The starting design was a helical minibinder of 92 residues, with no reliably predicted way of sitting on its target, a DUF4242 domain-containing protein from an Actinomycetes bacterium. All structures and effects on binding described here were computed, not measured in a laboratory.

Target sequence: MFVPRYLVQRNFGRVDDEHMKIRSTRSTELIDNQFTDIFWEHSHVVTTPDGDVKTFCIYRSPNEALVHEHAEALGGHTIEAIFEIGGDVEPADFRKH

Starting design: MSKSEILRALAALLREMEDDSSALYFIMFPAVIDALSELGPPENVDEFYDAVFEIYDADHDSRYSEEEKAEIRREKREVILEYIEEALEKAA

Predicted starting complex, target first:
């Protein structure tokens, strides 16, 4: 059975690299010890022109409710959006074979 | 140097610190967390992380005076130290 994938857009505000290291470590601890049905694939971290740190996180989770529960436990950010990922595309998909 | 030895050194440093610099706390926390992870997941990890983030959040909140920020650091340092000492006792 395929587990749904979610793209989670978070805004941590104006925080530095050390804060984000600790948040990332906390996220791992939560997954390993409490949210064991969630698999963290990876995240993209950006800094906006305003100085906010945002993440675009990809999780596999049985449902969206667990993603929200994990986010609430992680704290220190707002969820700007959550999307269920319908699929991935790559350049090779659109080239002649 | 073992993770227990590193953690004891970090705890000793935290006990000796003056409440005049939050930057040192934030530099130390990744090393503390790394050392704790090797000793196994400690109980009440939520309280530990809450204390760490409360120091950070207060330091970055302009509504707090420098005296209020220092008081929060002092209070939460004790929470962090108690957690570290418990973890070291369990590892002994």
């Amino acid at each position: 059975m395929f587990v749904p994938r979610y793209l989670v857009q978070r805004n941590f505000g104006r925080v530095d690299d050390e804060h984000m290291k600790i948040r990332s470590t906390r996220s791992t601890e939560l997954i390993d010890n409490q949210f064991t049905d969630i698999f963290w694939e990876h995240s993209h971290v950006v800094t906006t022109p305003d100085g906010d740190v945002k993440t675009f996180c990809i999780y596999r989770s049985p449902n969206e409710a667990l993603v929200h529960e994990h986010a609430e436990a992680l704290g220190g950010h707002t969820i700007e959006a959550i999307f269920e990922i319908g699929g991935d595309v790559e350049p090779a998909d659109f080239r002649k074979h | 140097m073992s993770k227990s030895e590193i953690l004891r050194a970090l705890a000793a440093l935290l006990r000796e610190m003056e409440d005049d610099s939050s930057a040192l706390y934030f530099i130390m926390f990744p090393a503390v967390i790394d050392a704790l992870s090797e000793l196994g997941p400690p109980e009440n990890v939520d309280e530990f992380y809450d204390a760490v983030f409360e120091i950070y959040d207060a330091d970055h909140d302009s509504r707090y005076s420098e005296e209020e920020k220092a008081e929060i650091r002092r209070e939460k340092r004790e929470v962090i130290l108690e957690y570290i000492e418990e973890a070291l006792e369990k590892a002994a």

Each variant was made from, and compared with, the best design up to that point, called the template. Replacements were always in the binder, and target residues are identified as such.

## Variant 1

With Y to H at position 49 and D to E at position 57, this binder was predicted to bind more weakly than the template. Both positions lay in helix 3, but neither design had a dependable placement, so contacts could not explain the loss.

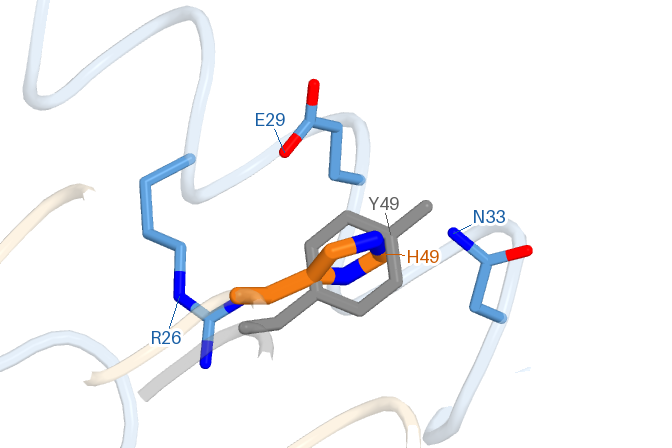
Y to H at position 49 near target R26, E29 and N33, with the old binder laid onto the new pose (old side chain gray, new orange, target residues blue). Each close-up shows one of several predicted models, with close polar atoms joined by dashes; the discussion ignores those that don't recur across predictions.

## Variant 2

The effect of F to N at position 26, F to A at position 53 and Y to M at position 56 was a predicted weakening of binding. Three aromatic rings left helices 2 and 3, perhaps removing useful nonpolar surface, although the binding geometry remained uncertain.

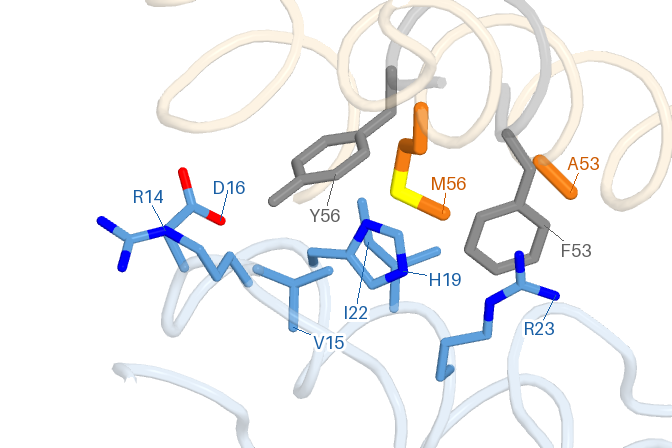
Y to M at position 56 and F to A at position 53, with target H19, I22 and R23.

## Variant 3

The variant with P to L at position 41 and F to A at position 53 performed worse than the template in the prediction. A loop lost its rigid proline and helix 3 a large side chain, with no trustworthy contacts to show which mattered.

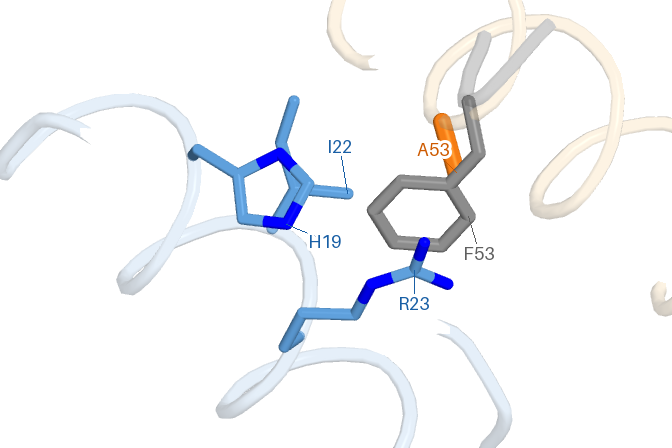
F to A at position 53, with target H19, I22 and R23.

## Variant 4

There was reason to expect that P to S at position 41 and F to D at position 53 weakened binding. Aspartate is charged and a poor helix former, a possible cost, but the interface was still unresolved.

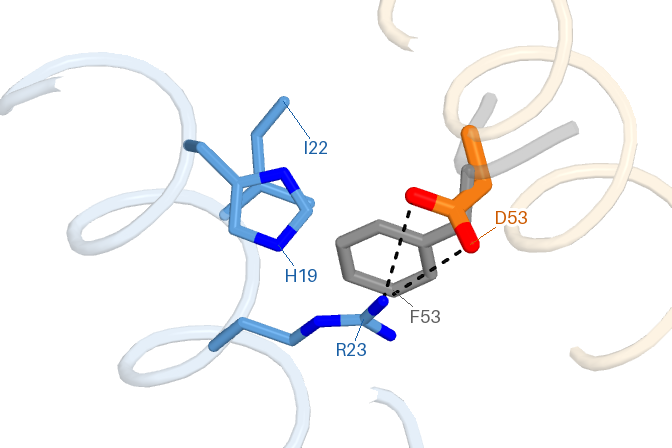
F to D at position 53, with target H19, I22 and R23.

## Variant 5

With D to S at position 46 and F to L at position 53, this binder was predicted to bind more strongly than the template. Helix 3 now settled against a target helix: binder S46 hydrogen-bonded to target R26, and binder L53 nestled against target I22, R23 and R26.

Arginine has a hydrocarbon stem beneath its charged tip, so this patch plausibly suited leucine. Neither replacement was tested alone, and both were carried into the new template.

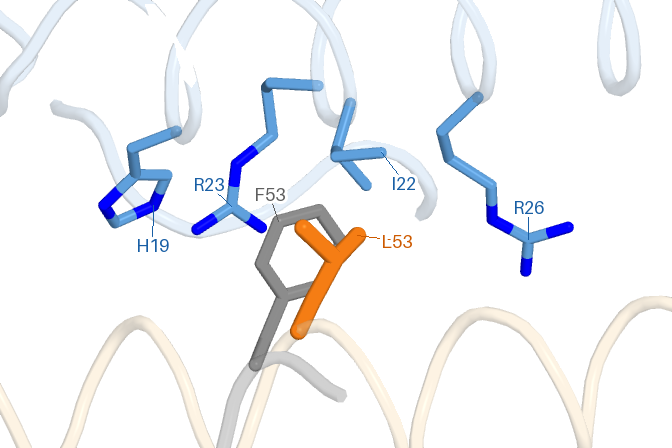
F to L at position 53, with target H19, I22, R23 and R26.

## Variant 6

Together, Y to K at position 49 and V to F at position 52 were expected to make binding much weaker. Binder Y49 had rested on target T25, R26 and E29, while binder V52 grazed target I22. The variant had no clear placement. Lysine may have been repelled by target R26, or phenylalanine may have crowded the interface.

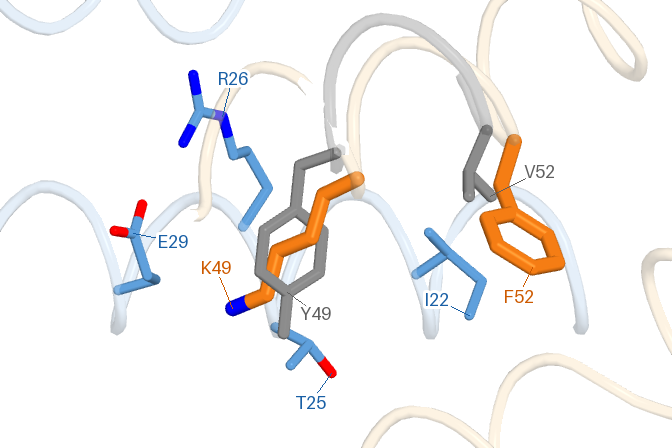
Y to K at position 49 and V to F at position 52, laid onto the template's pose beside target I22, T25, R26 and E29.

## Variant 7

The variant with S to A at position 4, S to N at position 46 and R to A at position 74 was predicted to perform worse than the template. Only position 46 had made a steady contact, its hydrogen bond to target R26. The placement became uncertain, possibly because the longer asparagine could not reproduce that bond.

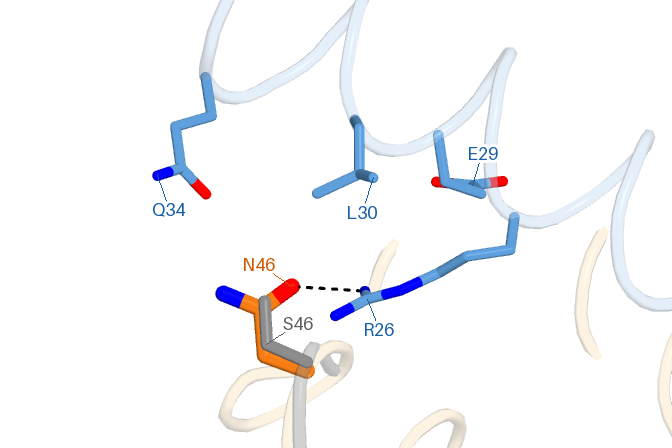
S to N at position 46, with target R26, E29, L30 and Q34.

## Variant 8

There was reason to expect that V to A at position 52, L to V at position 53 and Y to R at position 56 made binding far weaker. All three original residues had touched target I22, though binder V52 only lightly, and binder Y56 had also lain against target E18 and H19. Less nonpolar cover over that isoleucine may explain why no stable arrangement emerged.

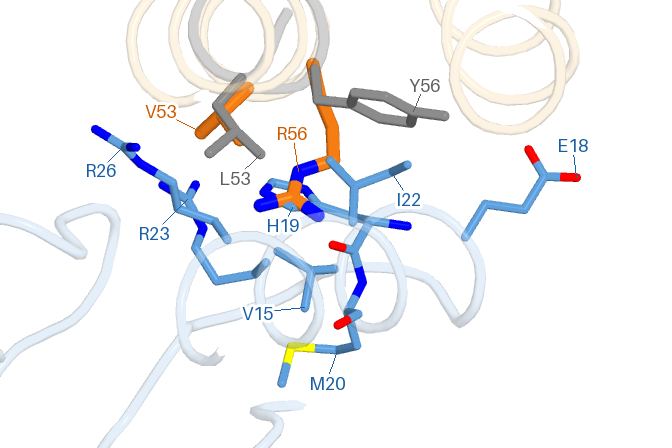
Y to R at position 56 and L to V at position 53, laid onto the template's pose beside target E18, H19, I22, R23 and R26.

## Variant 9

With P to E at position 30, P to S at position 41 and H to A at position 60, this binder was predicted to bind far more strongly than the template. The new residues made little contact themselves. Binder E30 brushed target K21, position 41 still had no steady partner, and binder A60 kept histidine's faint contacts with target R14, V15 and H19, losing that with target D16.

However, the unchanged binder F26 now pressed against target E18, K21 and I22. Proline disrupts helical hydrogen bonding, so removing it from helix 2 may have seated this ring, though no replacement was isolated. All three entered the template.

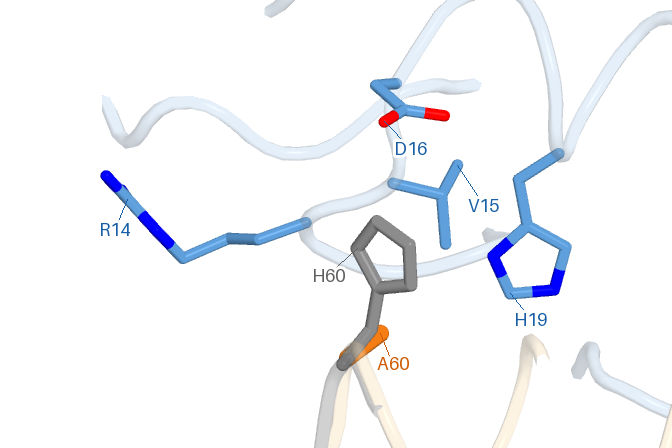
H to A at position 60, with target R14, V15, D16 and H19.

## Variant 10

The effect of F to V at position 26, S to D at position 46 and A to H at position 60 was a large drop in predicted binding. The ring against target E18, K21 and I22 was removed, as was the serine bonded to target R26, and the binder could no longer be placed reliably. Two replacements restored starting residues, so valine could not be blamed alone.

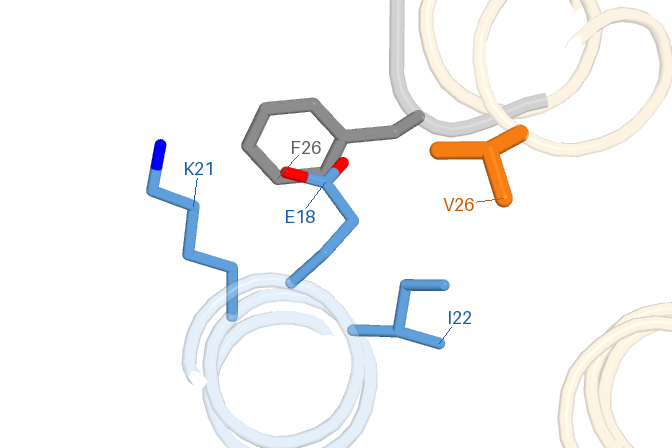
F to V at position 26, with target E18, K21 and I22.

## Variant 11

The variant with F to V at position 26 and E to D at position 30 performed worse than the template in the modelling. Valine reached target E18 but lost target K21 and I22. Binder D30 formed a salt bridge with target K21, which glutamate had only brushed, yet this apparently did not repay the lost packing.

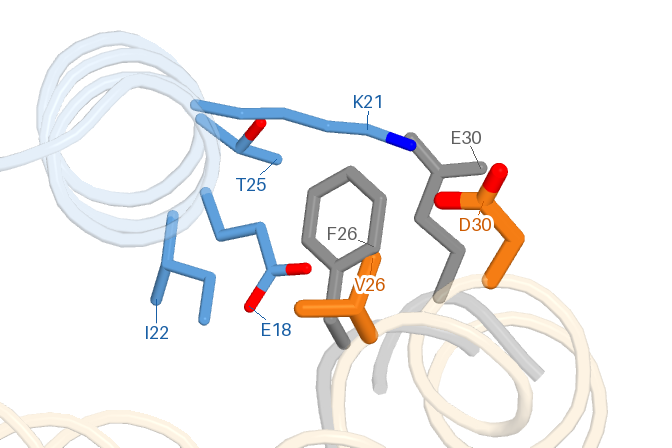
F to V at position 26 and E to D at position 30, with target E18, K21, I22 and T25.

## Variant 12

There was reason to expect that Y to D at position 49 and D to Y at position 50 greatly weakened binding. Binder Y49 had covered target T25, R26 and E29, and binder D50 had formed a salt bridge with target R26. Swapping them left no convincing pose, suggesting that the exact locations of charge and bulk mattered.

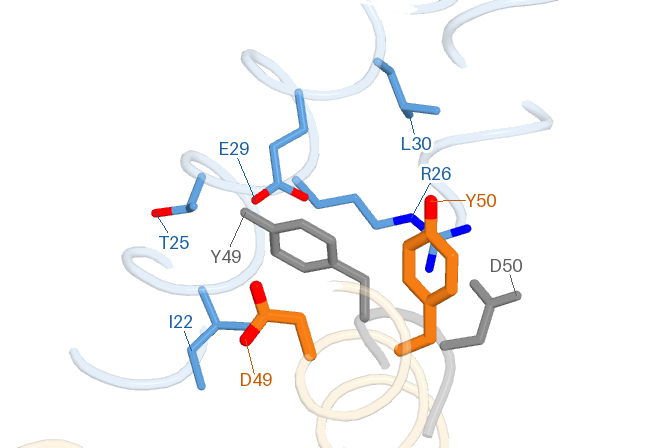
Y to D at position 49 and D to Y at position 50, with target T25, R26 and E29.

## Variant 13

With S to V at position 4 and Y to L at position 49, this binder was predicted to bind more strongly than the template. Leucine kept the packing against target R26 and E29 but lost target T25, while position 4 had no steady contact before or after. The contacts did not explain the gain, though leucine's preference for helices may have helped. Both replacements joined the template.

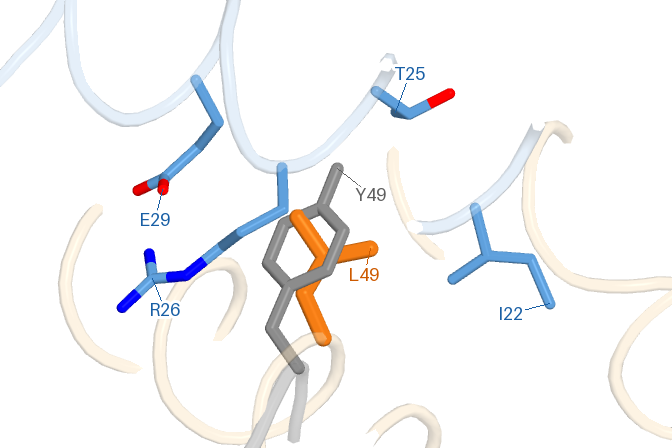
Y to L at position 49, with target I22, T25, R26 and E29.

## Variant 14

In combination, S to K at position 46, L to Y at position 53 and D to E at position 57 were expected to make binding far weaker. Binder D57 had made a hydrogen bond to target H19 and a salt bridge to target R23, and the other two had contacted target R26. The pose became doubtful, perhaps because three larger side chains overfilled a close fit.

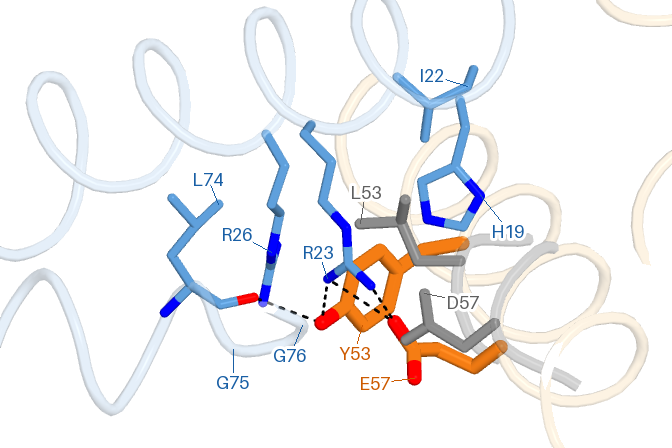
L to Y at position 53 and D to E at position 57, with target H19, I22, R23 and R26.

## Variant 15

The variant with E to L at position 30, S to D at position 46 and L to H at position 53 was predicted to perform far worse than the template. Binder E30 had by now formed a salt bridge with target K21, which leucine could not make. Losing the serine at target R26 and bringing polar histidine to target I22 may also have unsettled the placement.

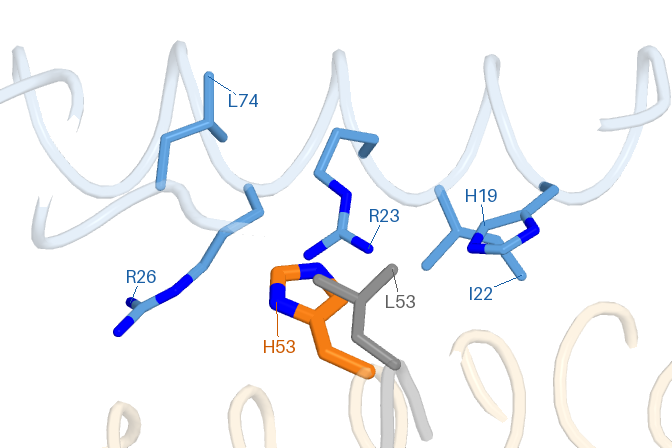
L to H at position 53, laid onto the template's pose beside target H19, I22, R23 and R26.

## Variant 16

There was reason to expect that P to N at position 42, S to T at position 46 and L to D at position 53 made binding much weaker. Proline had only skimmed target E29 and N33, whereas serine and leucine had both engaged target R26. No reliable pose remained. Despite the nearby arginines, aspartate was probably a poor substitute for leucine against target I22.

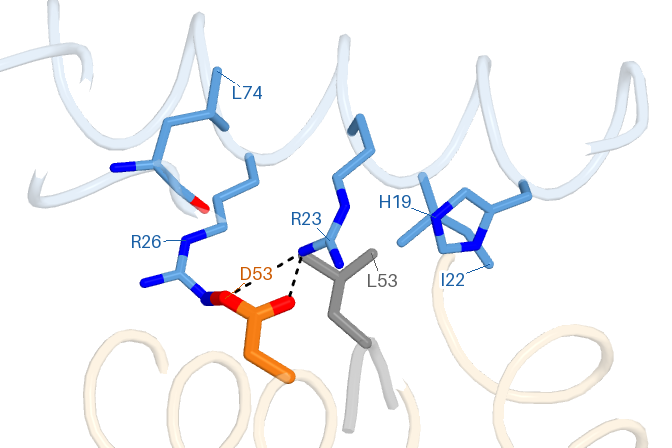
L to D at position 53, with target H19, I22, R23 and R26.

## Variant 17

With S to K at position 46 and Y to R at position 56, this binder was predicted to bind far more weakly than the template. Binder K46 put a positive charge beside target R26 in place of a hydrogen bond. Binder R56 formed salt bridges with target D16 and E18 and still met target H19, but lost target I22.

Binder E30 and L49 also gained packing against target K21 and T25, respectively. Repulsion and the missing aromatic ring plausibly outweighed these new contacts.

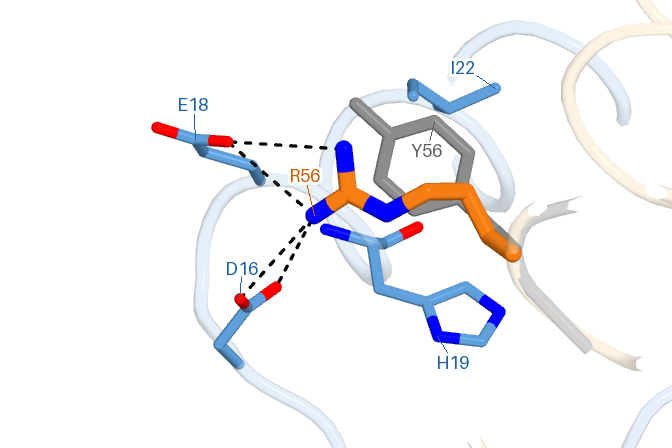
Y to R at position 56, with target D16, E18, H19 and I22.

## The final design

The best design was variant 13, which combined the replacements of variants 5, 9 and 13. It had a confidently modelled interface and was predicted to bind far better than the start.

Final sequence: MSKVEILRALAALLREMEDDSSALYFIMFEAVIDALSELGSPENVSEFLDAVLEIYDADADSRYSEEEKAEIRREKREVILEYIEEALEKAA

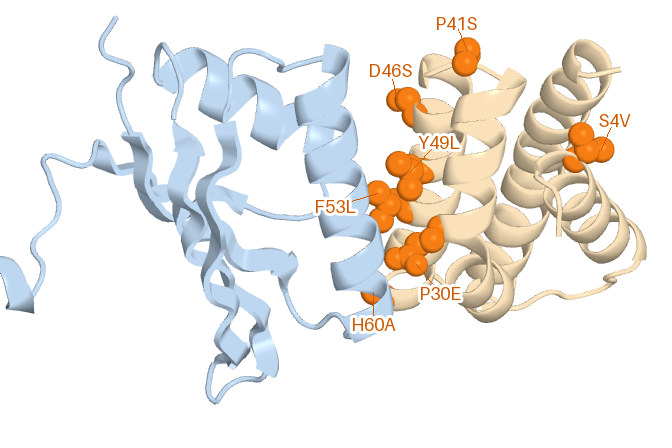
The final complex, with the target pale blue, the binder pale orange and side chains that differ from the start as orange spheres.

The predictions favored a nonpolar core around target I22, built from aromatic binder F26, F29 and Y56 and aliphatic V52 and L53, with binder L49 extending over target R26 and E29. Around it, they favored acidic side chains facing the target's positive charges: binder E30, D57 and D50 paired with target K21, R23 and R26, respectively. Binder S46, Y56 and D57 added hydrogen bonds to target R26, E18 and H19, in that order.

Because replacements always came in groups, the cautions were inferences. The predictions argued against shrinking binder position 26, proline at 30, lysine or other larger residues at 46, charge at 49 or 56, and departing from leucine at 53. Extra salt bridges did not rescue variants that gave up packing against target I22.